A binder at this site has to pair charges and satisfy exposed polar groups while also covering nonpolar side chains, on a surface built from strands, loops and the start of a helix. The target was the FAD-binding FR-type domain of flavohemoprotein from Deinococcus radiodurans, and the binder was a 72-residue minibinder. All structures and binding effects here are computed estimates that experiments would have to confirm.

Target sequence: RDFRPFRVARKVAESRVITSFVLEPVGGGALPAYQPGQYLSLKVKVPGQERWQIRQYSLSDAPSPDHYRISVKREGGGLVSEYLHGAVQEGDELLVHVPAGDFVLQ

Starting binder, the first parent sequence: QPKYTPEEFVRKIISGELSAEEIFEAFLAFPKSPQAKELIAVLRDALENDPGLSGDIRENLQNQADFLERQQ

The two are predicted to dock like this:
């Protein structure tokens, strides 16, 4: 329903253009079940920008009750992807909307 | 049902009329809608044929098109 804070537990460079982020909910608690290939939405405000941005990213791991893993492709000139790749570090927080629709509470 | 037609939605994104939340909320109805394939086509057309797109708008449109294609 709402965007919730998640902490970047791990940032993993998969290639020069793809970085994975392992996200754990701030405050803990079990995460809703999802299907592989579903997506999350991130809400970010890039430093120096006035407007919020929302982007969708694919879930790349098997379902887990305590974290999500997403893959972010770096887009040249892409405001959010460049920010995620270049500035967001382990320990930082991102606002996350869990998979929309028919997710199940654990 | 989607709040906007695909053409209206993309035009409103490009013009800057919609906030991030408004885009997100309007987008959620498309993946399961019969209009999803039309939205993909409109997004791809804008990406190919509108040279004035800012980098943030271009990334948003690309991001939506990529996800809709995976959901089909």
């Amino acid at each position: 329903r709402d965007f919730r804070p998640f902490r970047v537990a791990r940032k993993v460079a998969e290639s020069r253009v793809i970085t994975s982020f392992v996200l754990e909910p701030v405050g803990g608690g079990a995460l809703p079940a999802y299907q592989p290939g579903q997506y999350l939405s991130l809400k970010v405000k890039v430093p120096g920008q006035e407007r919020w941005q929302i982007r969708q990213y694919s879930l790349s791991d098997a379902p887990s009750p305590d974290h999500y893993r997403i893959s972010v492709k770096r887009e040249g000139g892409g405001l959010v992807s460049e920010y995620l790749h270049g500035a967001v570090q382990e320990g930082d927080e991102l606002l996350v909307h869990v998979p929309a629709g028919d997710f199940v509470l654990q | 049902q989607p709040k906007y037609t695909p053409e209206e939605f993309v035009r409103k994104i490009i013009s800057g009329e919609l906030s991030a939340e408004e885009i997100f909320e309007a987008f959620l109805a498309f993946p399961k809608s019969p209009q999803a394939k039309e939205l993909i086509a409109v997004l791809r057309d804008a990406l190919e044929n509108d040279p004035g797109l800012s980098g943030d708008i271009r990334e948003n449109l690309q991001n939506q098109a990529d996800f809709l294609e995976r959901q089909q």

Trial 1, Glu59Asn, gave a large predicted loss. On binder helix 4, Glu59 had formed a salt bridge with target Arg55 and hydrogen bonds to the backbone of Leu79, Val80 and Ser81, where a target helix begins. The variant could not be placed confidently. A carboxylate suits the exposed amides at a helix start, and asparagine probably lacked both reach and charge.

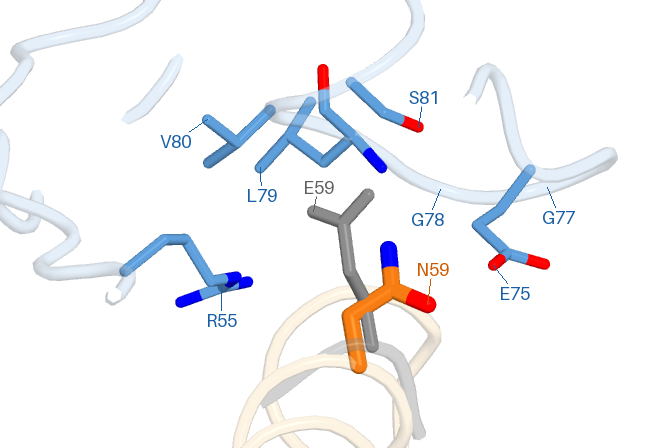
Glu59Asn, with the old side chain gray, the new one orange, and target residues including Arg55 and Leu79 to Ser81 blue. These views use one predicted model apiece and draw its polar contacts as dashes; the discussion ignores those that don't recur across predictions.

Trial 2 combined Phe27Lys and Asn63Tyr and was computed to be unfavorable. Both original residues had rested against target Gln56, and binder Asn63 had also hydrogen-bonded to its backbone and touched target Arg55. No reliable complex emerged, and the two effects could not be separated.

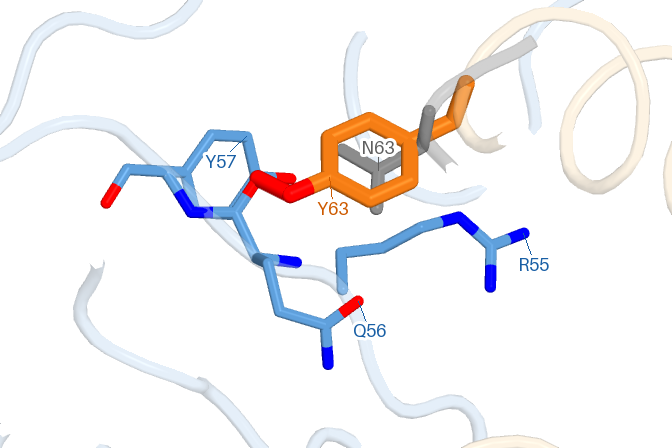
Asn63Tyr beside target Arg55, Gln56 and Tyr57.

With Phe24Val in trial 3, predicted affinity decreased sharply. The ring on binder helix 2 had lain against target Phe3, Ser41, Ile54 and His97. The variant's placement was uncertain, but valine, though hydrophobic, was probably too small to span this patch.

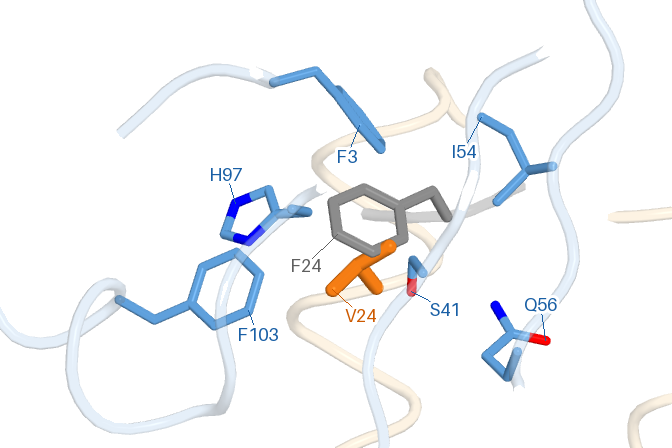
Phe24Val among target Phe3, Ser41, Ile54 and His97.

Trial 4, Gln64Leu, gave a large predicted gain and entered the parent sequence. Either residue at this helix 4 position only grazed target Gln56, while elsewhere binder Glu21 gained packing against target Lys43. These contacts hardly explain the gain; leucine may have stabilized the binder's own helix or core.

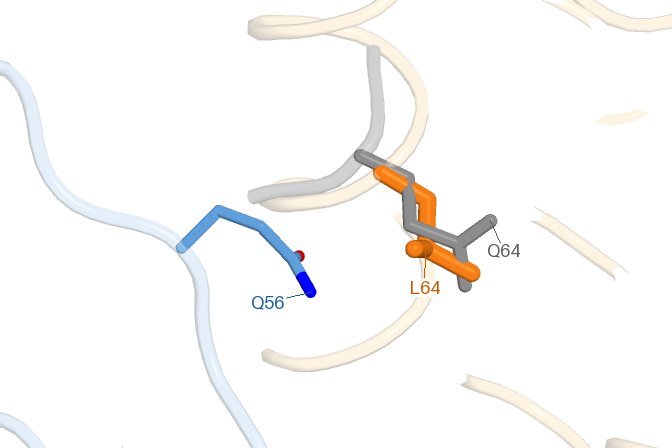
Gln64Leu near target Gln56.

Asn60Glu, in trial 5, was predicted to be very damaging. Old and new side chains on helix 4 both leaned on target Arg55, and the added charge formed no salt bridge with it. The contacts left the loss unexplained.

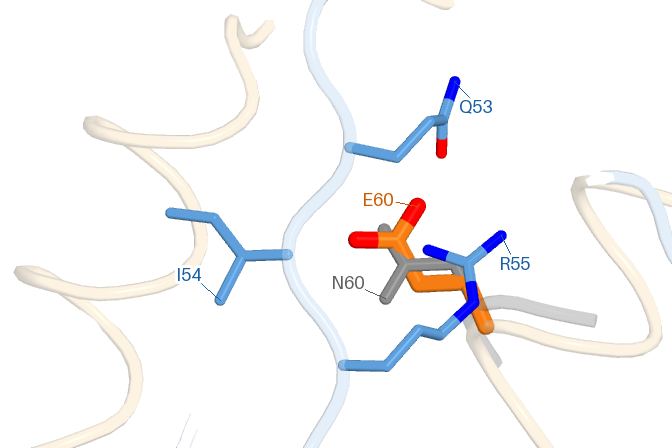
Asn60Glu beside target Gln53, Ile54 and Arg55.

Trial 6 made Glu59Asp, which was computed to be strongly unfavorable. No dependable binding mode was found. Aspartate keeps the charge but is one carbon shorter, suggesting that length mattered for reaching both Arg55 and the helix backbone of the target.

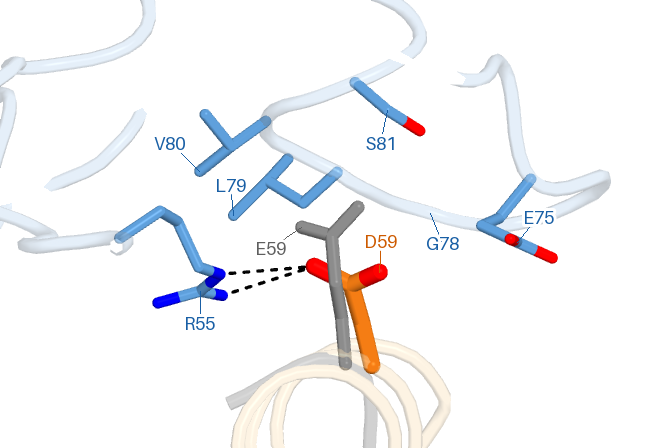
Glu59Asp with target Arg55 and Gly78 to Ser81.

A large predicted loss followed Phe24Asn in trial 7. The variant had no well-defined position on the target. A small polar amide was presumably a poor substitute for the ring that had covered target Phe3 and Ile54.

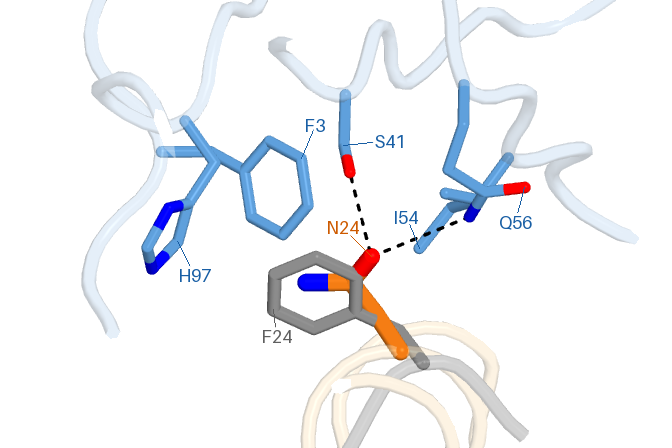
Phe24Asn among target Phe3, Ser41, Ile54 and His97.

Trial 8 paired Gln62Arg with Phe67Asn on helix 4, and predicted affinity increased. Binder Gln62 had lacked a steady partner, whereas Arg62 formed a salt bridge with target Glu75, perhaps also offsetting the like charge of binder Glu59, now close to that glutamate. Asn67 touched target Tyr39 and Gln56, as the phenylalanine had. The new ion pair is a plausible cause, though neither edit was tested alone. Both were carried forward.

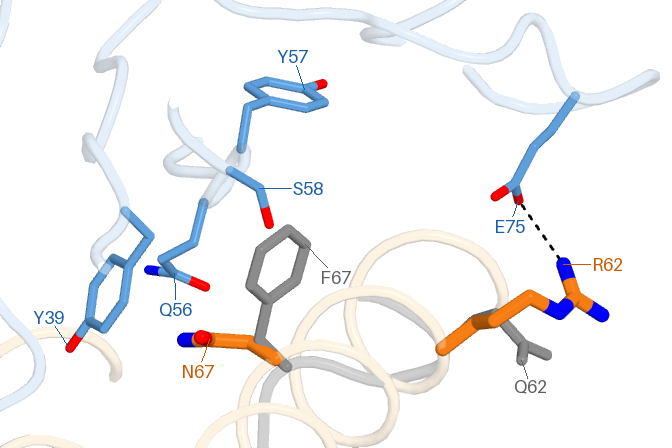
Gln62Arg and Phe67Asn with target Tyr39, Gln56 and Glu75.

In trial 9, Leu64Lys with Gln71Lys was predicted to be severely damaging. Binder Leu64 had brushed target Gln56, and binder Gln71 had rested on target Tyr39; the variant gave no trustworthy complex. Lysine may have undone the leucine's benefit, but either edit could have been responsible.

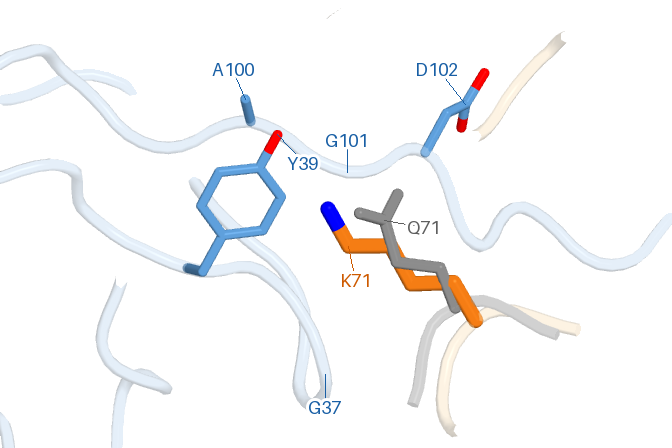
Gln71Lys, overlaid on the parent's pose, near target Gly37, Tyr39 and Asp102.

Trial 10 introduced Leu18Ile and Ala20Glu, and predicted affinity decreased greatly. Binder Ala20 had nestled against target Trp52, Gln53 and Ile54. Glutamate gave up Trp52 but added a salt bridge to target Arg55 and a hydrogen bond to the Ile54 backbone. Meanwhile, binder loop positions 16 and 18 lost their backbone hydrogen bonds to target Arg51, and binder Glu21 lost its packing against target Lys43. One or both edits may have shifted the loop at a cost the new bonds could not repay.

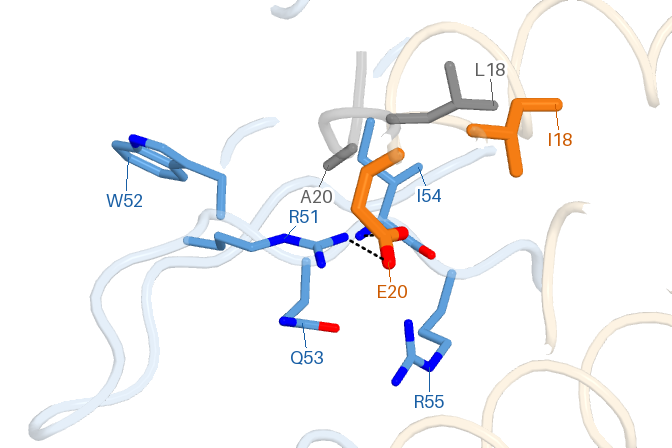
Leu18Ile and Ala20Glu along target Arg51 to Arg55.

Phe27Tyr and Pro31Glu, together on helix 2 in trial 11, were predicted to be advantageous and joined the parent sequence. Position 27 still only skimmed target Tyr39, but Glu31 lay against that tyrosine and hydrogen-bonded to it, where proline had made no lasting contact. Binder Gln71 gained a hydrogen bond to the target Gly37 backbone, while binder Lys32 lost packing against target Asp102. Fuller engagement of the tyrosine may explain the gain, which belonged to the pair.

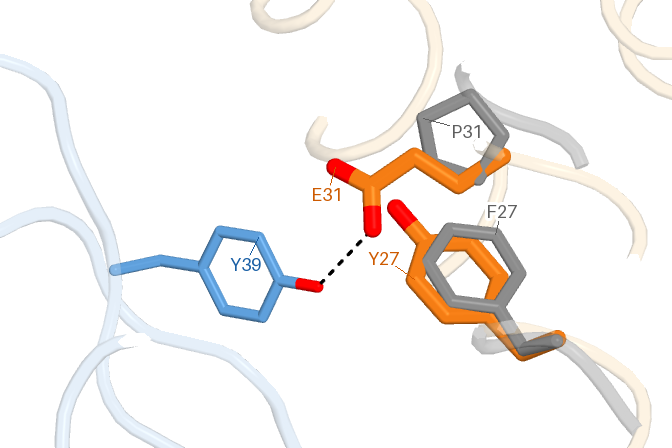
Phe27Tyr and Pro31Glu beside target Tyr39.

Trial 12, Phe24Ser with Gln71Asn, was computed to be highly unfavorable. The binding geometry was unresolved. Serine removed the ring covering the target's Phe3 patch, echoing the earlier losses at binder position 24, and the shorter amide may also have fallen short of target Gly37.

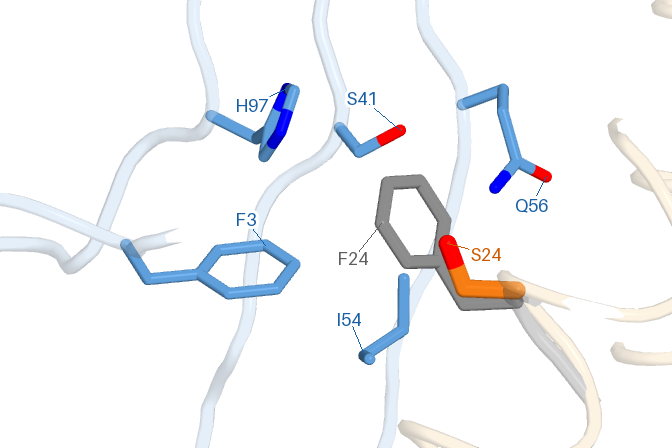
Phe24Ser, overlaid on the parent's pose, among target Phe3, Ser41, Ile54 and His97.

For Glu59Asp and Asn60Asp in trial 13, the predicted loss was large. Binder Asp59 kept the salt bridge to target Arg55 but lost every hydrogen bond to target Leu79, Val80 and Ser81. Binder Asp60 paired with target Arg51 and Arg55, yet the binder's backbone hydrogen bonds to those arginines disappeared. Extra salt bridges apparently could not replace well-placed hydrogen bonds.

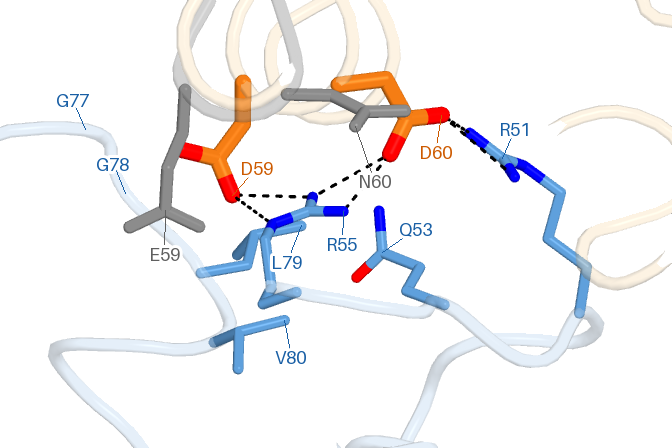
Glu59Asp and Asn60Asp with target Arg51, Arg55 and Gly77 to Val80.

Trial 14 combined Asn63Tyr and Gln71Ile, and predicted affinity decreased steeply. Binder Tyr63 contacted target Arg55 and Tyr57, and binder Ile71 stayed against target Tyr39, but the hydrogen bonds to the target backbone at Gln56 and Gly37 were gone. Packing alone seemed a poor exchange for the two amides.

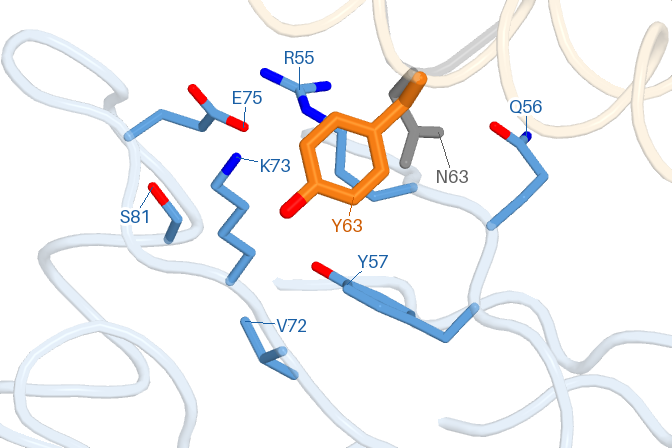
Asn63Tyr near target Arg55, Gln56, Tyr57 and Glu75.

Asn60Lys, in trial 15, was predicted to be very damaging. Lysine still touched target Arg55, but that arginine lost its hydrogen bond to the backbone of binder Asp56 and its packing with binder Glu59. Since acidic replacements had also fared badly, repulsion cannot be the whole explanation; a compact, neutral residue may fit best here.

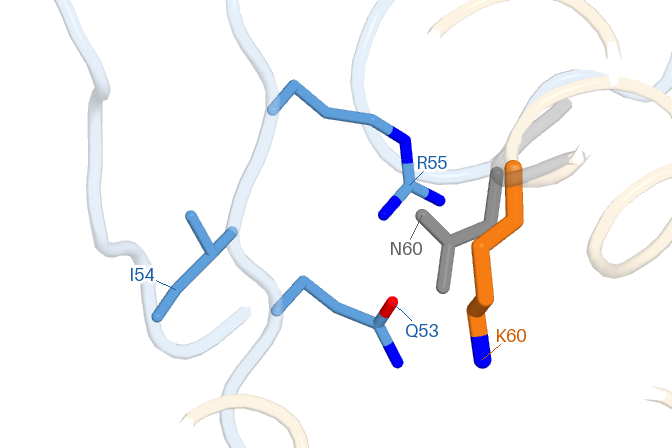
Asn60Lys beside target Gln53, Ile54 and Arg55.

Trial 16, Glu59Asp with Gln71Glu, produced a large predicted loss. The variant had no convincing placement. Shortening Glu59 had already been costly alone, and a carboxylate at binder position 71 would be unable to donate a hydrogen bond to target Gly37.

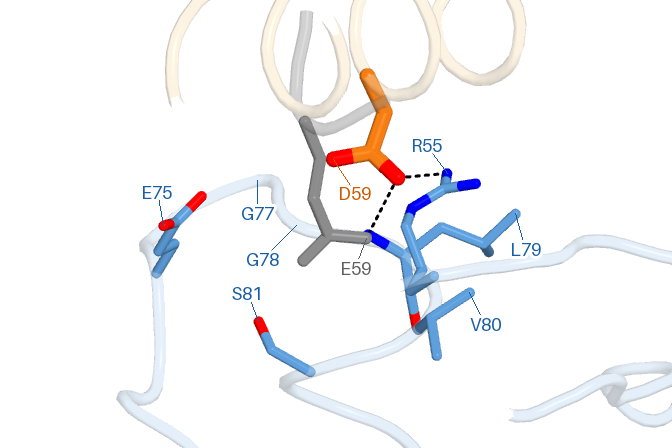
Glu59Asp with target Arg55, Glu75 and Leu79 to Ser81.

In trial 17, Arg62Tyr with Gln71Thr was computed to be unfavorable. Tyrosine gave up the salt bridge to target Glu75 and found no stable partner. Threonine remained against target Tyr39 but lost the hydrogen bond to the Gly37 backbone, which binder Arg70 took up. The missing ion pair probably contributed, although the edits were not separated.

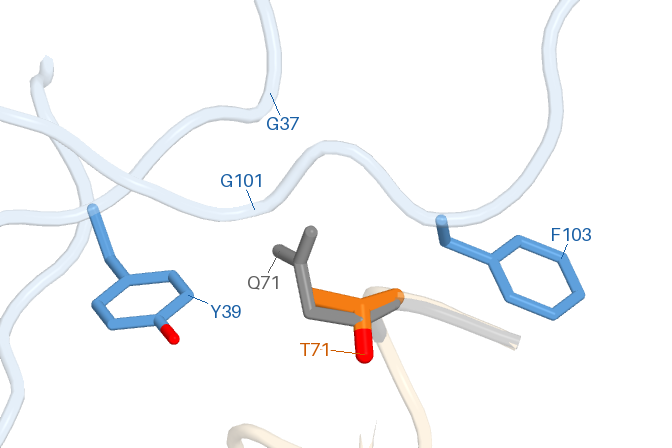
Gln71Thr near target Gly37, Tyr39, Gly101 and Phe103.

The best design was the parent sequence established in trial 11. It carried Phe27Tyr, Pro31Glu, Gln62Arg, Gln64Leu and Phe67Asn, for a large predicted gain over the start and a confidently modelled interface.

Final binder: QPKYTPEEFVRKIISGELSAEEIFEAYLAFEKSPQAKELIAVLRDALENDPGLSGDIRENLRNLADNLERQQ

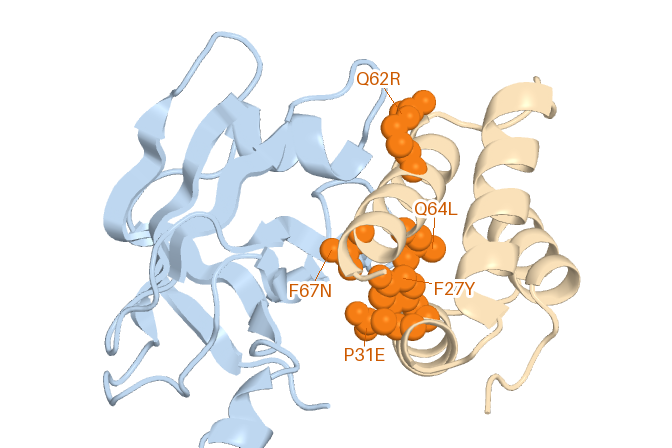
The whole final complex, with the target pale blue, the binder pale orange, and side chains that differ from the start as orange spheres.

The predictions favored two binder anchors: a phenylalanine ring at position 24 over target Phe3, Ser41, Ile54 and His97, and a glutamate at 59, long enough to join target Arg55 to the backbone of Leu79, Val80 and Ser81. Around these they favored neutral amides, with binder Asn60 beside target Arg55 and, on the evidence of paired edits, binder Asn63 and Gln71 bonded to the target backbone. Leucine was preferred at 64 despite scant target contact. Paired edits also supported binder Arg62 opposite target Glu75, together with Asn67, and binder Glu31 against target Tyr39, together with Tyr27.

The predictions argued against shrinking either anchor, placing a charge at binder position 60, or disturbing the stretch around binder Leu18 and Ala20 that held target Arg51. Added salt bridges accompanied a predicted gain only when the existing backbone hydrogen bonds survived.